# Varying a minibinder against a zinc ribbon protein

The target is a zinc ribbon domain-containing protein from Pseudomonadota.

Target sequence: MGSFVSFQCKFCRYEESSIGVGHGKTTSPFLALYRCQHCNTFGSTWIYENKIPRCSSCYDDALTLLPDDVRKVNCPKCGEPGVITPKEGSWE

Starting binder sequence: GSWLRRIRRLARSDRAADRLFDEVYRELKRGGEATLERVVRQFARAARRVSDDLAEEVAGLLTLMHRSSSGPEAVEFMRKDFRKAVRLIAQ

Predicted complex (target, then binder):
Amino acid sequence: MGSFVSFQCKFCRYEESSIGVGHGKTTSPFLALYRCQHCNTFGSTWIYENKIPRCSSCYDDALTLLPDDVRKVNCPKCGEPGVITPKEGSWE
Amino acid sequence: GSWLRRIRRLARSDRAADRLFDEVYRELKRGGEATLERVVRQFARAARRVSDDLAEEVAGLLTLMHRSSSGPEAVEFMRKDFRKAVRLIAQ
């Protein structure tokens, strides 16, 4: 089952309140957690075979994919240390 | 109905995008597989004007909306992702 994470920067106003990650009922497609190098946001995007993953917000393909269980990260807007927090709930 | 015309007219604000989300989500939850296929085809056609990749992402999102549980975190994620997709289509 898929899960949700969030991020709230303690140093600036950047936040993402709910990001779906992981695998639902099928192995493909699945939601991969990313940091976008173009718009400097965290998000998730669908991963398909033979398709370039793209930012859900700005559509750029300069993404750094992150493990869906990552916790310690730097804020993509200001660079200060932060934490990706697991949230309750699941998706299939 | 043509979702592209509605998207371009209404989706310039978060409020309008949320109303569209609520309408589409309700339709997907009431309908079966044929409803999902029809809604996917209509939205994917609109998204493909931007790219094939966006059309596939939109199809994944609509499938999630049809099949997911209705917990508040799931709905919040789907709403946010729907807004982003609609903004990209409306550009």
């Amino acid at each position: 089952m898929g899960s949700f994470v969030s991020f709230q920067c303690k140093f600036c106003r950047y936040e993402e309140s709910s990001i779906g990650v992981g695998h639902g009922k099928t192995t493909s497609p699945f939601l991969a957690l990313y940091r976008c190098q173009h718009c400097n946001t965290f998000g998730s995007t669908w991963i398909y075979e033979n398709k370039i993953p793209r930012c859900s917000s700005c559509y750029d393909d300069a993404l750094t994919l992150l493990p869906d269980d990552v916790r310690k990260v730097n804020c993509p807007k200001c660079g200060e240390p932060g934490v990706i927090t697991p949230k309750e709930g699941s998706w299939e | 109905g043509s979702w592209l015309r509605r998207i371009r007219r209404l989706a310039r604000s978060d409020r309008a995008a949320d109303r569209l989300f609520d309408e589409v989500y309700r339709e997907l939850k009431r309908g079966g597989e044929a409803t999902l296929e029809r809604v996917v085809r209509q939205f994917a056609r609109a998204a493909r004007r931007v790219s094939d990749d966006l059309a596939e992402e939109v199809a994944g999102l609509l499938t999630l909306m049809h099949r997911s549980s209705s917990g508040p975190e799931a709905v919040e994620f789907m709403r946010k992702d729907f807004r982003k997709a609609v903004r990209l289509i409306a550009q």

Every structure here is computed, so each effect on binding is a prediction rather than a measurement.

## Helix 4 and the target's tryptophans

Problem: Binder L64 rests against target W46 and W91. What does L to M at position 64 do to target engagement?

Solution: Engagement is predicted to strengthen, and this variant becomes the working design. M64 keeps both tryptophans and also reaches target F4, probably because its longer, flexible chain fits among the rings. Elsewhere, the binder's G60 backbone gains a hydrogen bond to target Y48, while binder S68 meets target W91 and bonds to the E92 backbone.

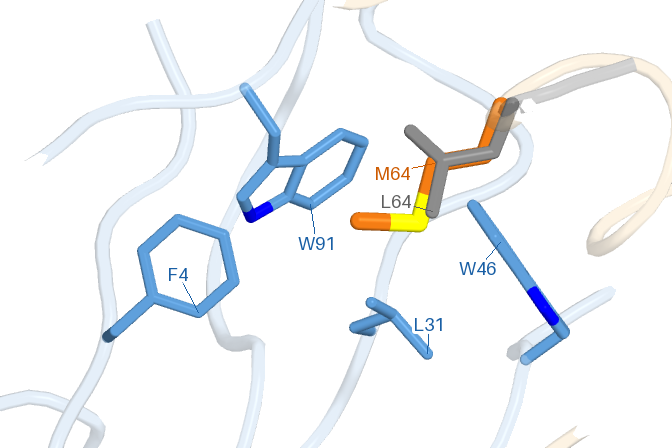
L to M at position 64, with the old side chain gray, the new one orange, and target F4, L31, W46 and W91 blue. Dashes in these pictures mark polar contacts in a single prediction; the discussion ignores those that don't recur across predictions.

## Along helix 5

Problem: Binder D81 only grazes target S56. If the working design acquires D to P at position 81, which way does binding move?

Solution: Downward, the model predicts, so D81 stays. The variant has no reliable placement on the target. Proline lacks the backbone hydrogen a helix needs and may distort helix 5.

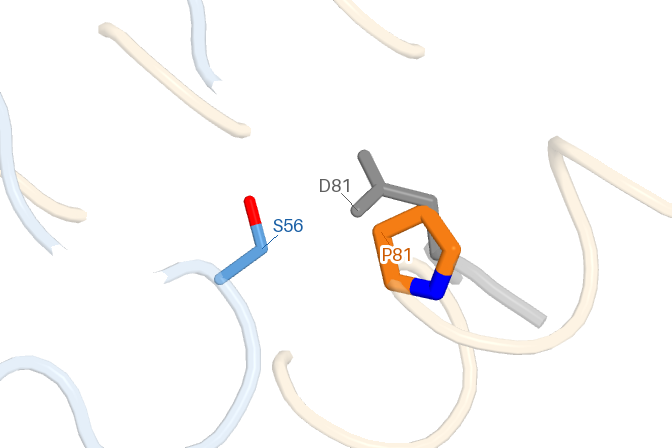
D to P at position 81, beside target S56.

Problem: Binder F77 lies against target F4, S18, I19, G20 and L31. How does F to Q at position 77 change binding?

Solution: It sharply erodes predicted binding, and F77 stays. No convincing bound arrangement emerges. Polar glutamine is probably a poor replacement for a ring covering this largely nonpolar patch of strands.

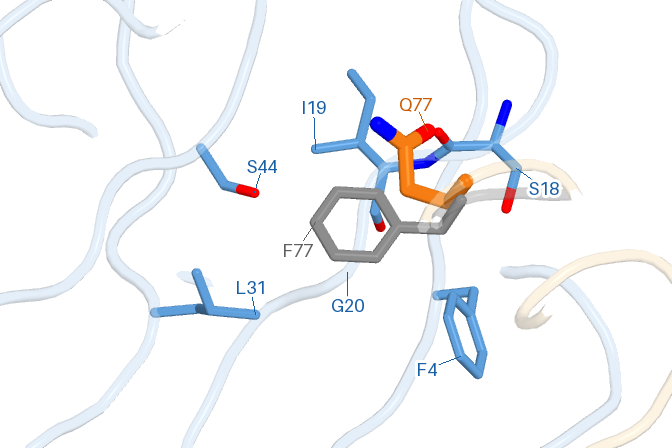
F to Q at position 77, overlaid on the earlier design's pose, with target F4, S18, I19, G20 and L31.

## Helix 4 at position 57

Problem: Binder E57 leans on target W46. Does E to Y at position 57 weaken or strengthen the grip?

Solution: It weakens the modelled grip and is dropped. Y57 touches target T45, W46 and S56, and binder E76 gains a salt bridge to target K87. However, binder S68 loses its packing with target W91, and binder K80 loses its bonds to target E16 and S18. The bulky ring may shift how the binder sits.

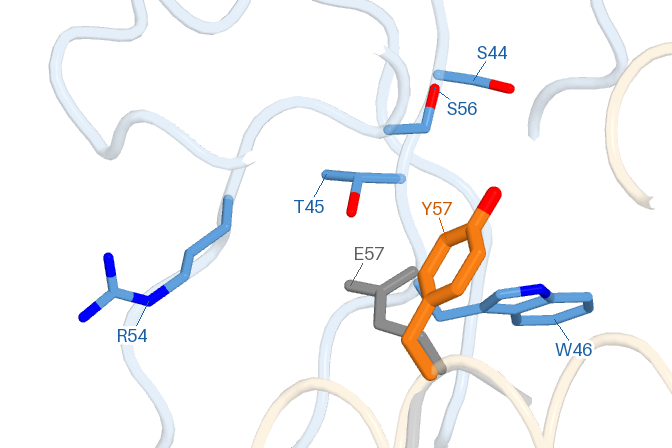
E to Y at position 57, near target T45, W46 and S56.

Problem: Binder E57, still against target W46, is now shortened. Is E to D at position 57 a keep, a cut, or neither?

Solution: Keep; predicted binding improves greatly, and D57 joins the working design. It leaves target W46 to form a salt bridge with K51 and a hydrogen bond with Y59. Binder D53 adds a bond to the target's I52 backbone, and binder K84 trades packing against target S57 for a bond to S56. Since the charge is unchanged, the shorter chain probably positions it better.

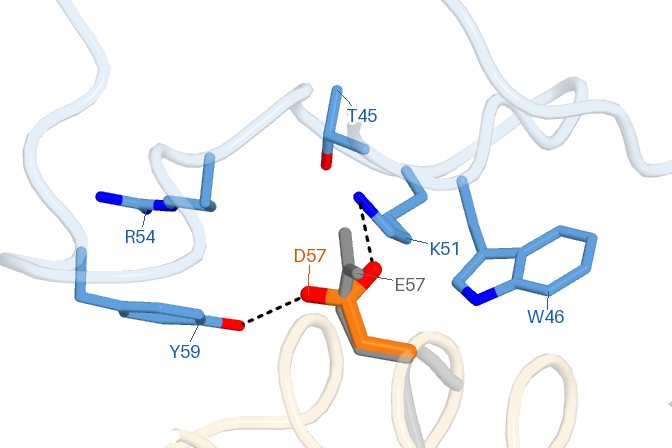
E to D at position 57, near target W46, K51, R54 and Y59.

## Acidic residues on helices 5 and 4

Problem: Binder E73 contacts target F4, K87 and E88, and its backbone bonds to S18. Does E to R at position 73 make a better binder?

Solution: No, the two are predicted to be on par, so E73 stays. R73 sits against target F4 and S18 and keeps the backbone bond. Those contacts need no particular charge, which may explain the tolerance.

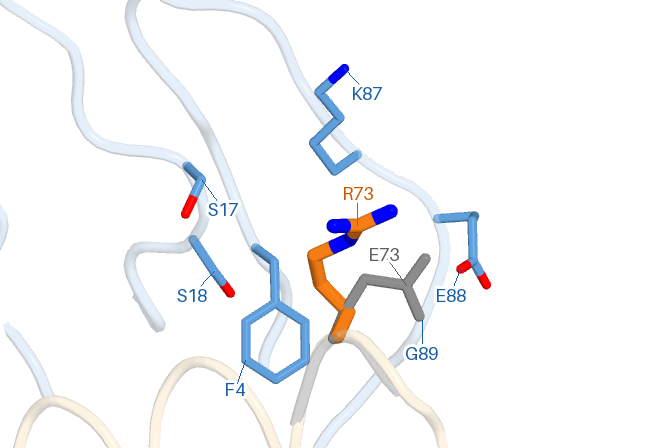
E to R at position 73, near target F4, S18, K87 and E88.

Problem: Binder D53 touches target K51, I52 and Y59, hydrogen bonds with the latter two, and forms a salt bridge with R54. What does D to E at position 53 mean for engagement?

Solution: No change is expected, and D53 stays. E53 loses target I52, and binder D57 loses its packing against target K51. The surviving links to target R54 and Y59 may be enough.

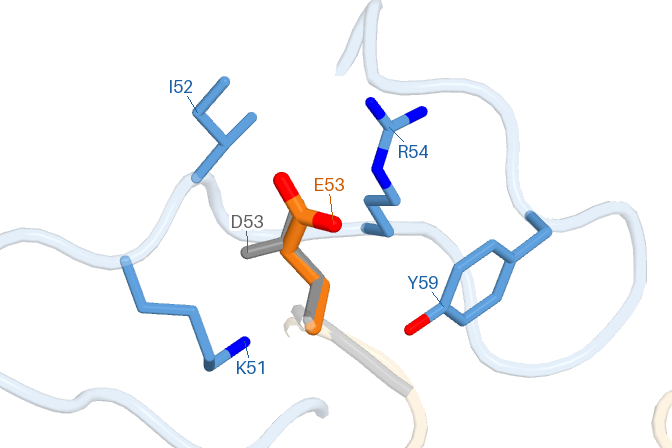
D to E at position 53, near target K51, I52, R54 and Y59.

## Helix 1 and the polar side of helix 5

Problem: Binder L10, in helix 1, has no lasting contact with the target. With L to A at position 10, where does binding go?

Solution: Upward in the prediction, so A10 is carried forward. It makes no lasting contact either, and binder D53 stops packing against target I52. The contacts do not explain this gain.

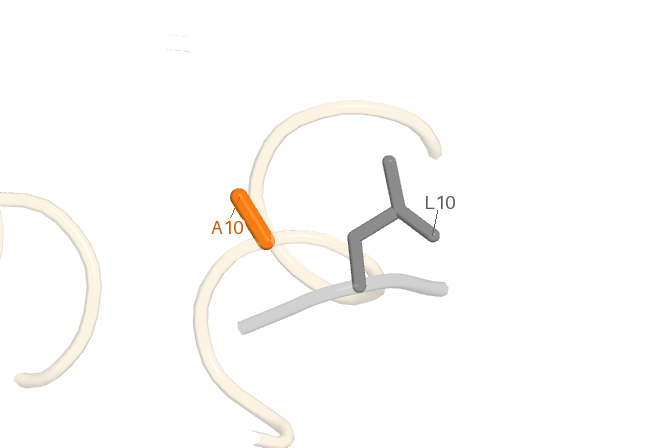
L to A at position 10, with no target residue close enough to draw.

Problem: Binder E76 touches target S17 and S18, hydrogen bonding to S17. How does E to R at position 76 affect binding?

Solution: It leaves predicted binding as is, and E76 stays. R76 keeps only target S18, but binder E73 and K80 gain bonds to that serine, and K80 pairs with target E16. These gains may offset the losses.

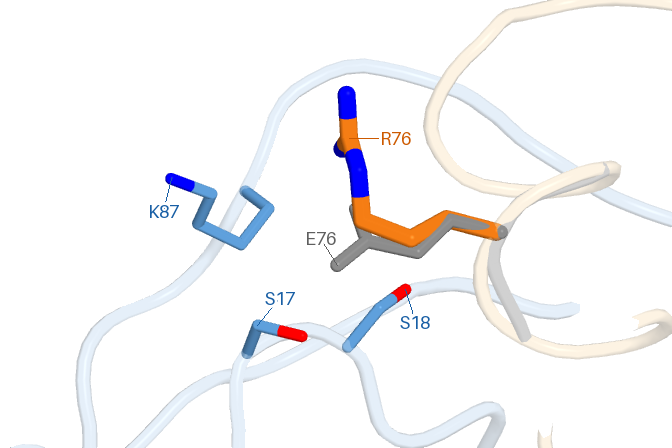
E to R at position 76, near target S17, S18 and K87.

Problem: Binder W3 makes no consistent contact with the target. Does W to M at position 3 loosen or tighten the grip?

Solution: Neither; the computed grip is essentially unchanged, and W3 stays. M3 also lacks a regular partner, so the interface probably feels little difference.

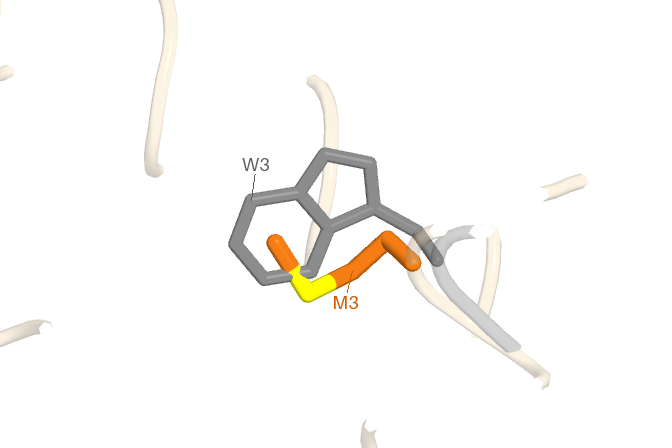
W to M at position 3, with no target residue within drawing range.

Problem: Binder K80 hydrogen bonds to target S17. What is the call on K to R at position 80: keep, cut, or indifferent?

Solution: Indifferent; predicted binding is flat, and K80 stays. R80 exchanges that bond for a salt bridge with target E16, apparently an even trade.

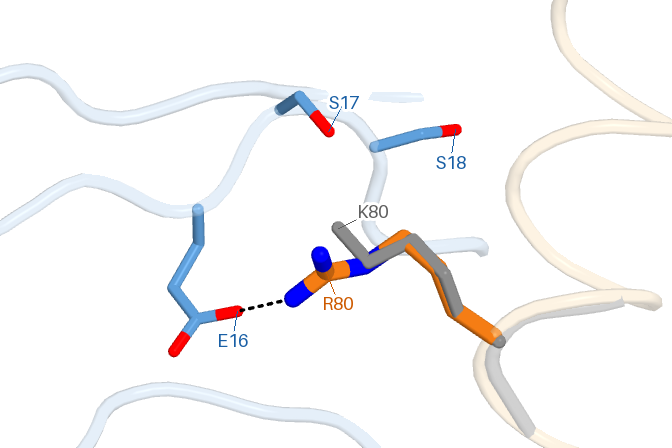
K to R at position 80, near target E16, S17 and S18.

## Around target Y48 and S18

Problem: Binder E56 touches target Y48 and K51, and the backbones of binder E56 and G60 both bond to Y48. Binder E73 contacts target F4, S18, K87 and E88. Do E to I at position 56, G to L at position 60 and E to N at position 73 together make a better binder?

Solution: Yes, it is predicted to be better, and all three enter the working design. I56 lies against target Y48 and K51, and L60 covers target P29, W46 and Y48, though both backbone bonds to Y48 disappear. N73 keeps target F4, S18 and K87 and bonds to the E88 backbone. Binder S68 leaves target W91 and pairs backbone to backbone with E92. Added nonpolar packing or a better fit to the target's terminal loop may help, but this variant cannot separate the substitutions.

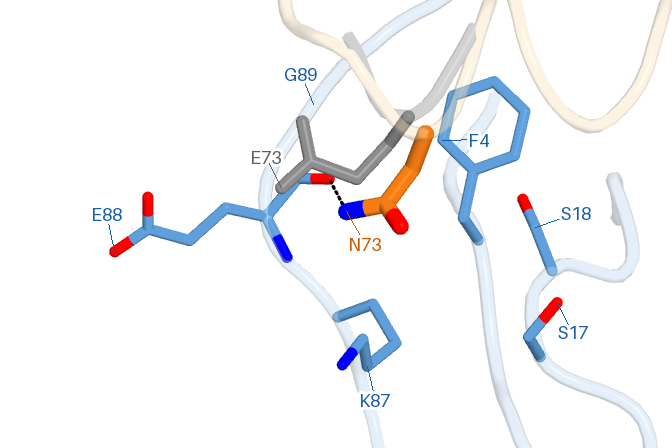
E to N at position 73, near target F4, S18, K87 and E88.

Problem: Binder E76 bonds to target S17 and rests on S18. What follows for engagement from E to F at position 76?

Solution: Probably no change, according to the model, so E76 stays. F76 merely brushes target S18. As with arginine, losing the bond to S17 seems to cost little.

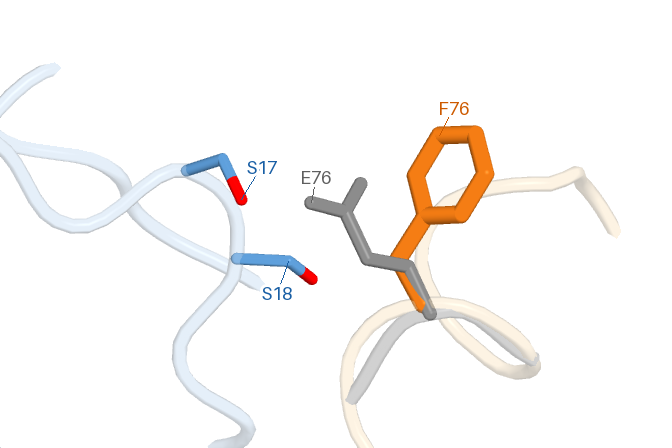
E to F at position 76, beside target S17 and S18.

Problem: Binder L60 covers target P29, W46 and Y48. If the working design takes L to G at position 60, which way does binding move?

Solution: Probably nowhere; the prediction stays flat, and L60 remains. G60 hardly reaches target W46, while the backbone of binder D57 gains a bond to that tryptophan. This suggests the triple substitution's gain does not depend on leucine.

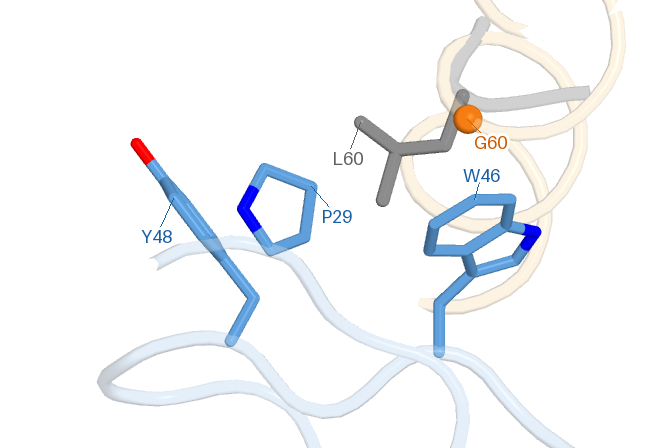
L to G at position 60, near target P29, W46 and Y48.

Problem: Starting again from binder L60 against target P29, W46 and Y48, how does L to A at position 60 change binding?

Solution: Modelled binding holds level, and L60 stays. A60 touches only target W46, so packing against P29 and Y48 from here appears optional.

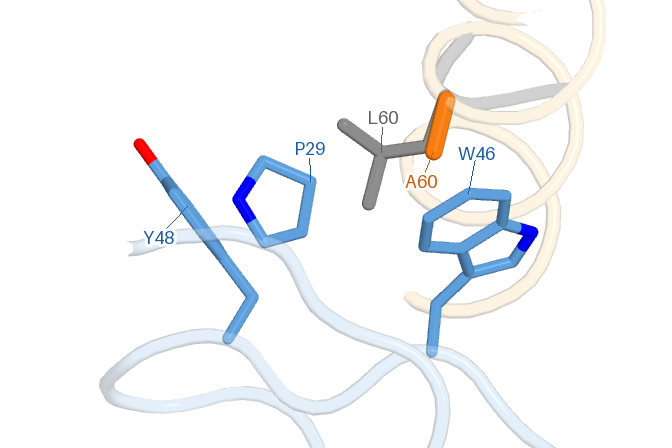
L to A at position 60, near target P29, W46 and Y48.

## Helix 4 and the loop that follows

Problem: Binder R67, in the loop, lies against target E92. Does R to N at position 67 weaken or strengthen the grip?

Solution: Neither, by prediction, and R67 stays. N67 still meets target E92, suggesting that this contact needs no positive charge.

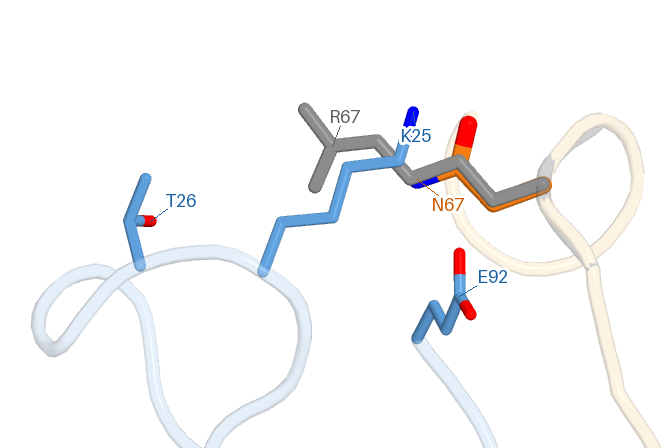
R to N at position 67, near target K25, T26 and E92.

Problem: Binder L61 just skims target W46. Is L to Y at position 61 one to keep, one to cut, or a matter of indifference?

Solution: Indifference; computed binding is flat, and L61 stays. Y61 settles against target W46, but binder M64 loses target F4, so the changes may cancel.

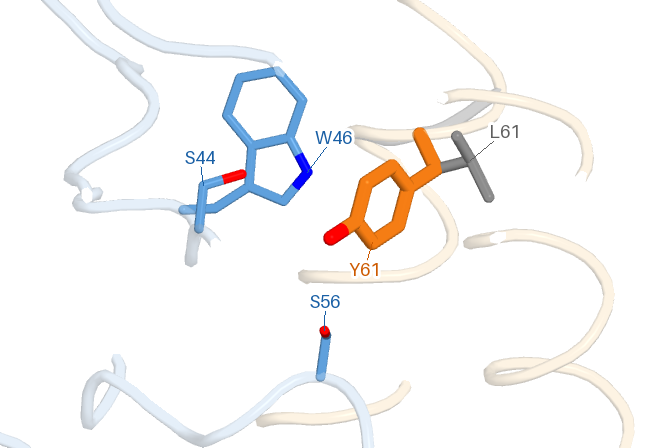
L to Y at position 61, near target S44, W46 and S56.

Problem: Binder L60 spans target P29, W46 and Y48. Does L to M at position 60 give a better binder than the working design?

Solution: No, they are expected to bind about equally, and L60 stays. M60 keeps target P29 and W46 but loses Y48, consistent with the tolerance seen for glycine and alanine.

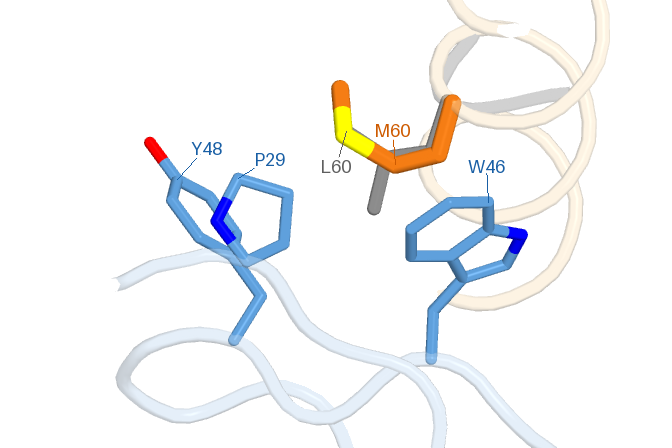
L to M at position 60, near target P29, W46 and Y48.

Problem: Binder R67 contacts target E92. What consequence does R to L at position 67 have for engagement?

Solution: Essentially none is predicted, so R67 stays. L67 maintains the contact, while binder K84 loses its bond to target S57. Position 67 seems to accept charged, polar and nonpolar side chains alike.

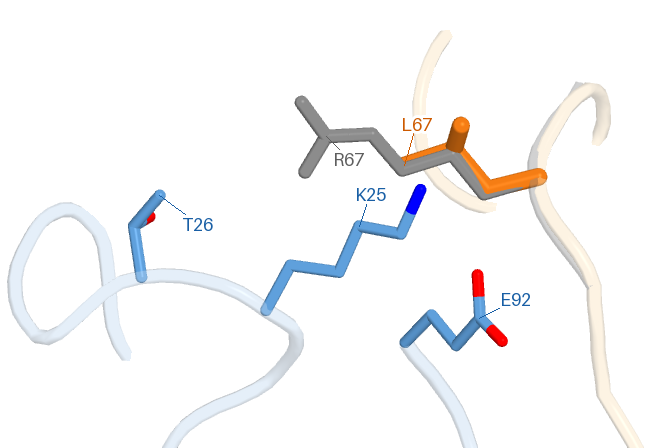
R to L at position 67, near target K25, T26 and E92.

## The whole interface

The best design overall carries A10, I56, D57, L60, M64 and N73. It is predicted to bind far better than the start, with a confidently modelled interface.

Final binder sequence: GSWLRRIRRAARSDRAADRLFDEVYRELKRGGEATLERVVRQFARAARRVSDDLAIDVALLLTMMHRSSSGPNAVEFMRKDFRKAVRLIAQ

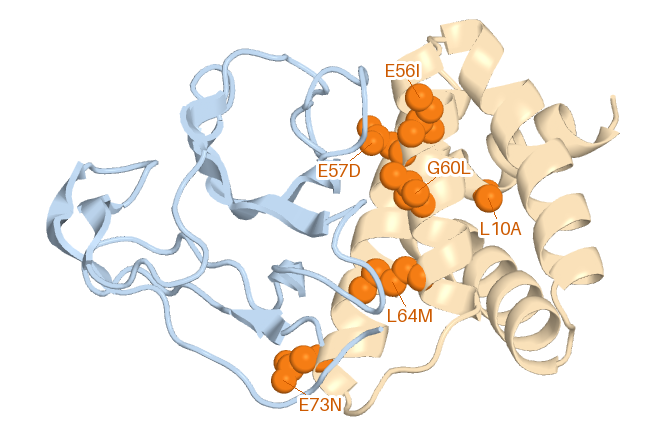
The final complex, with the target pale blue, the binder pale orange, and side chains that differ from the start as orange spheres.

The predictions favor nonpolar side chains over the target's hydrophobic surface. Binder F77 covers the strands around target F4, I19 and L31, while flexible M64 reaches target F4, W46 and W91. They also favor well-placed acids facing the target's basic loop: a short aspartate at binder position 57 for target K51 and Y59, and either aspartate or glutamate at 53 for target R54.

Binder I56, L60 and N73 are favored as a group, although position 60 does about as well with glycine, alanine or methionine. Alanine is favored at position 10 for reasons the contacts leave open. Binder positions 3, 61, 67, 76 and 80 tolerate the substitutions tried.

The predictions argue against proline at binder position 81, a bulky tyrosine at 57 and, most strongly, replacing the aromatic ring at 77 with polar glutamine.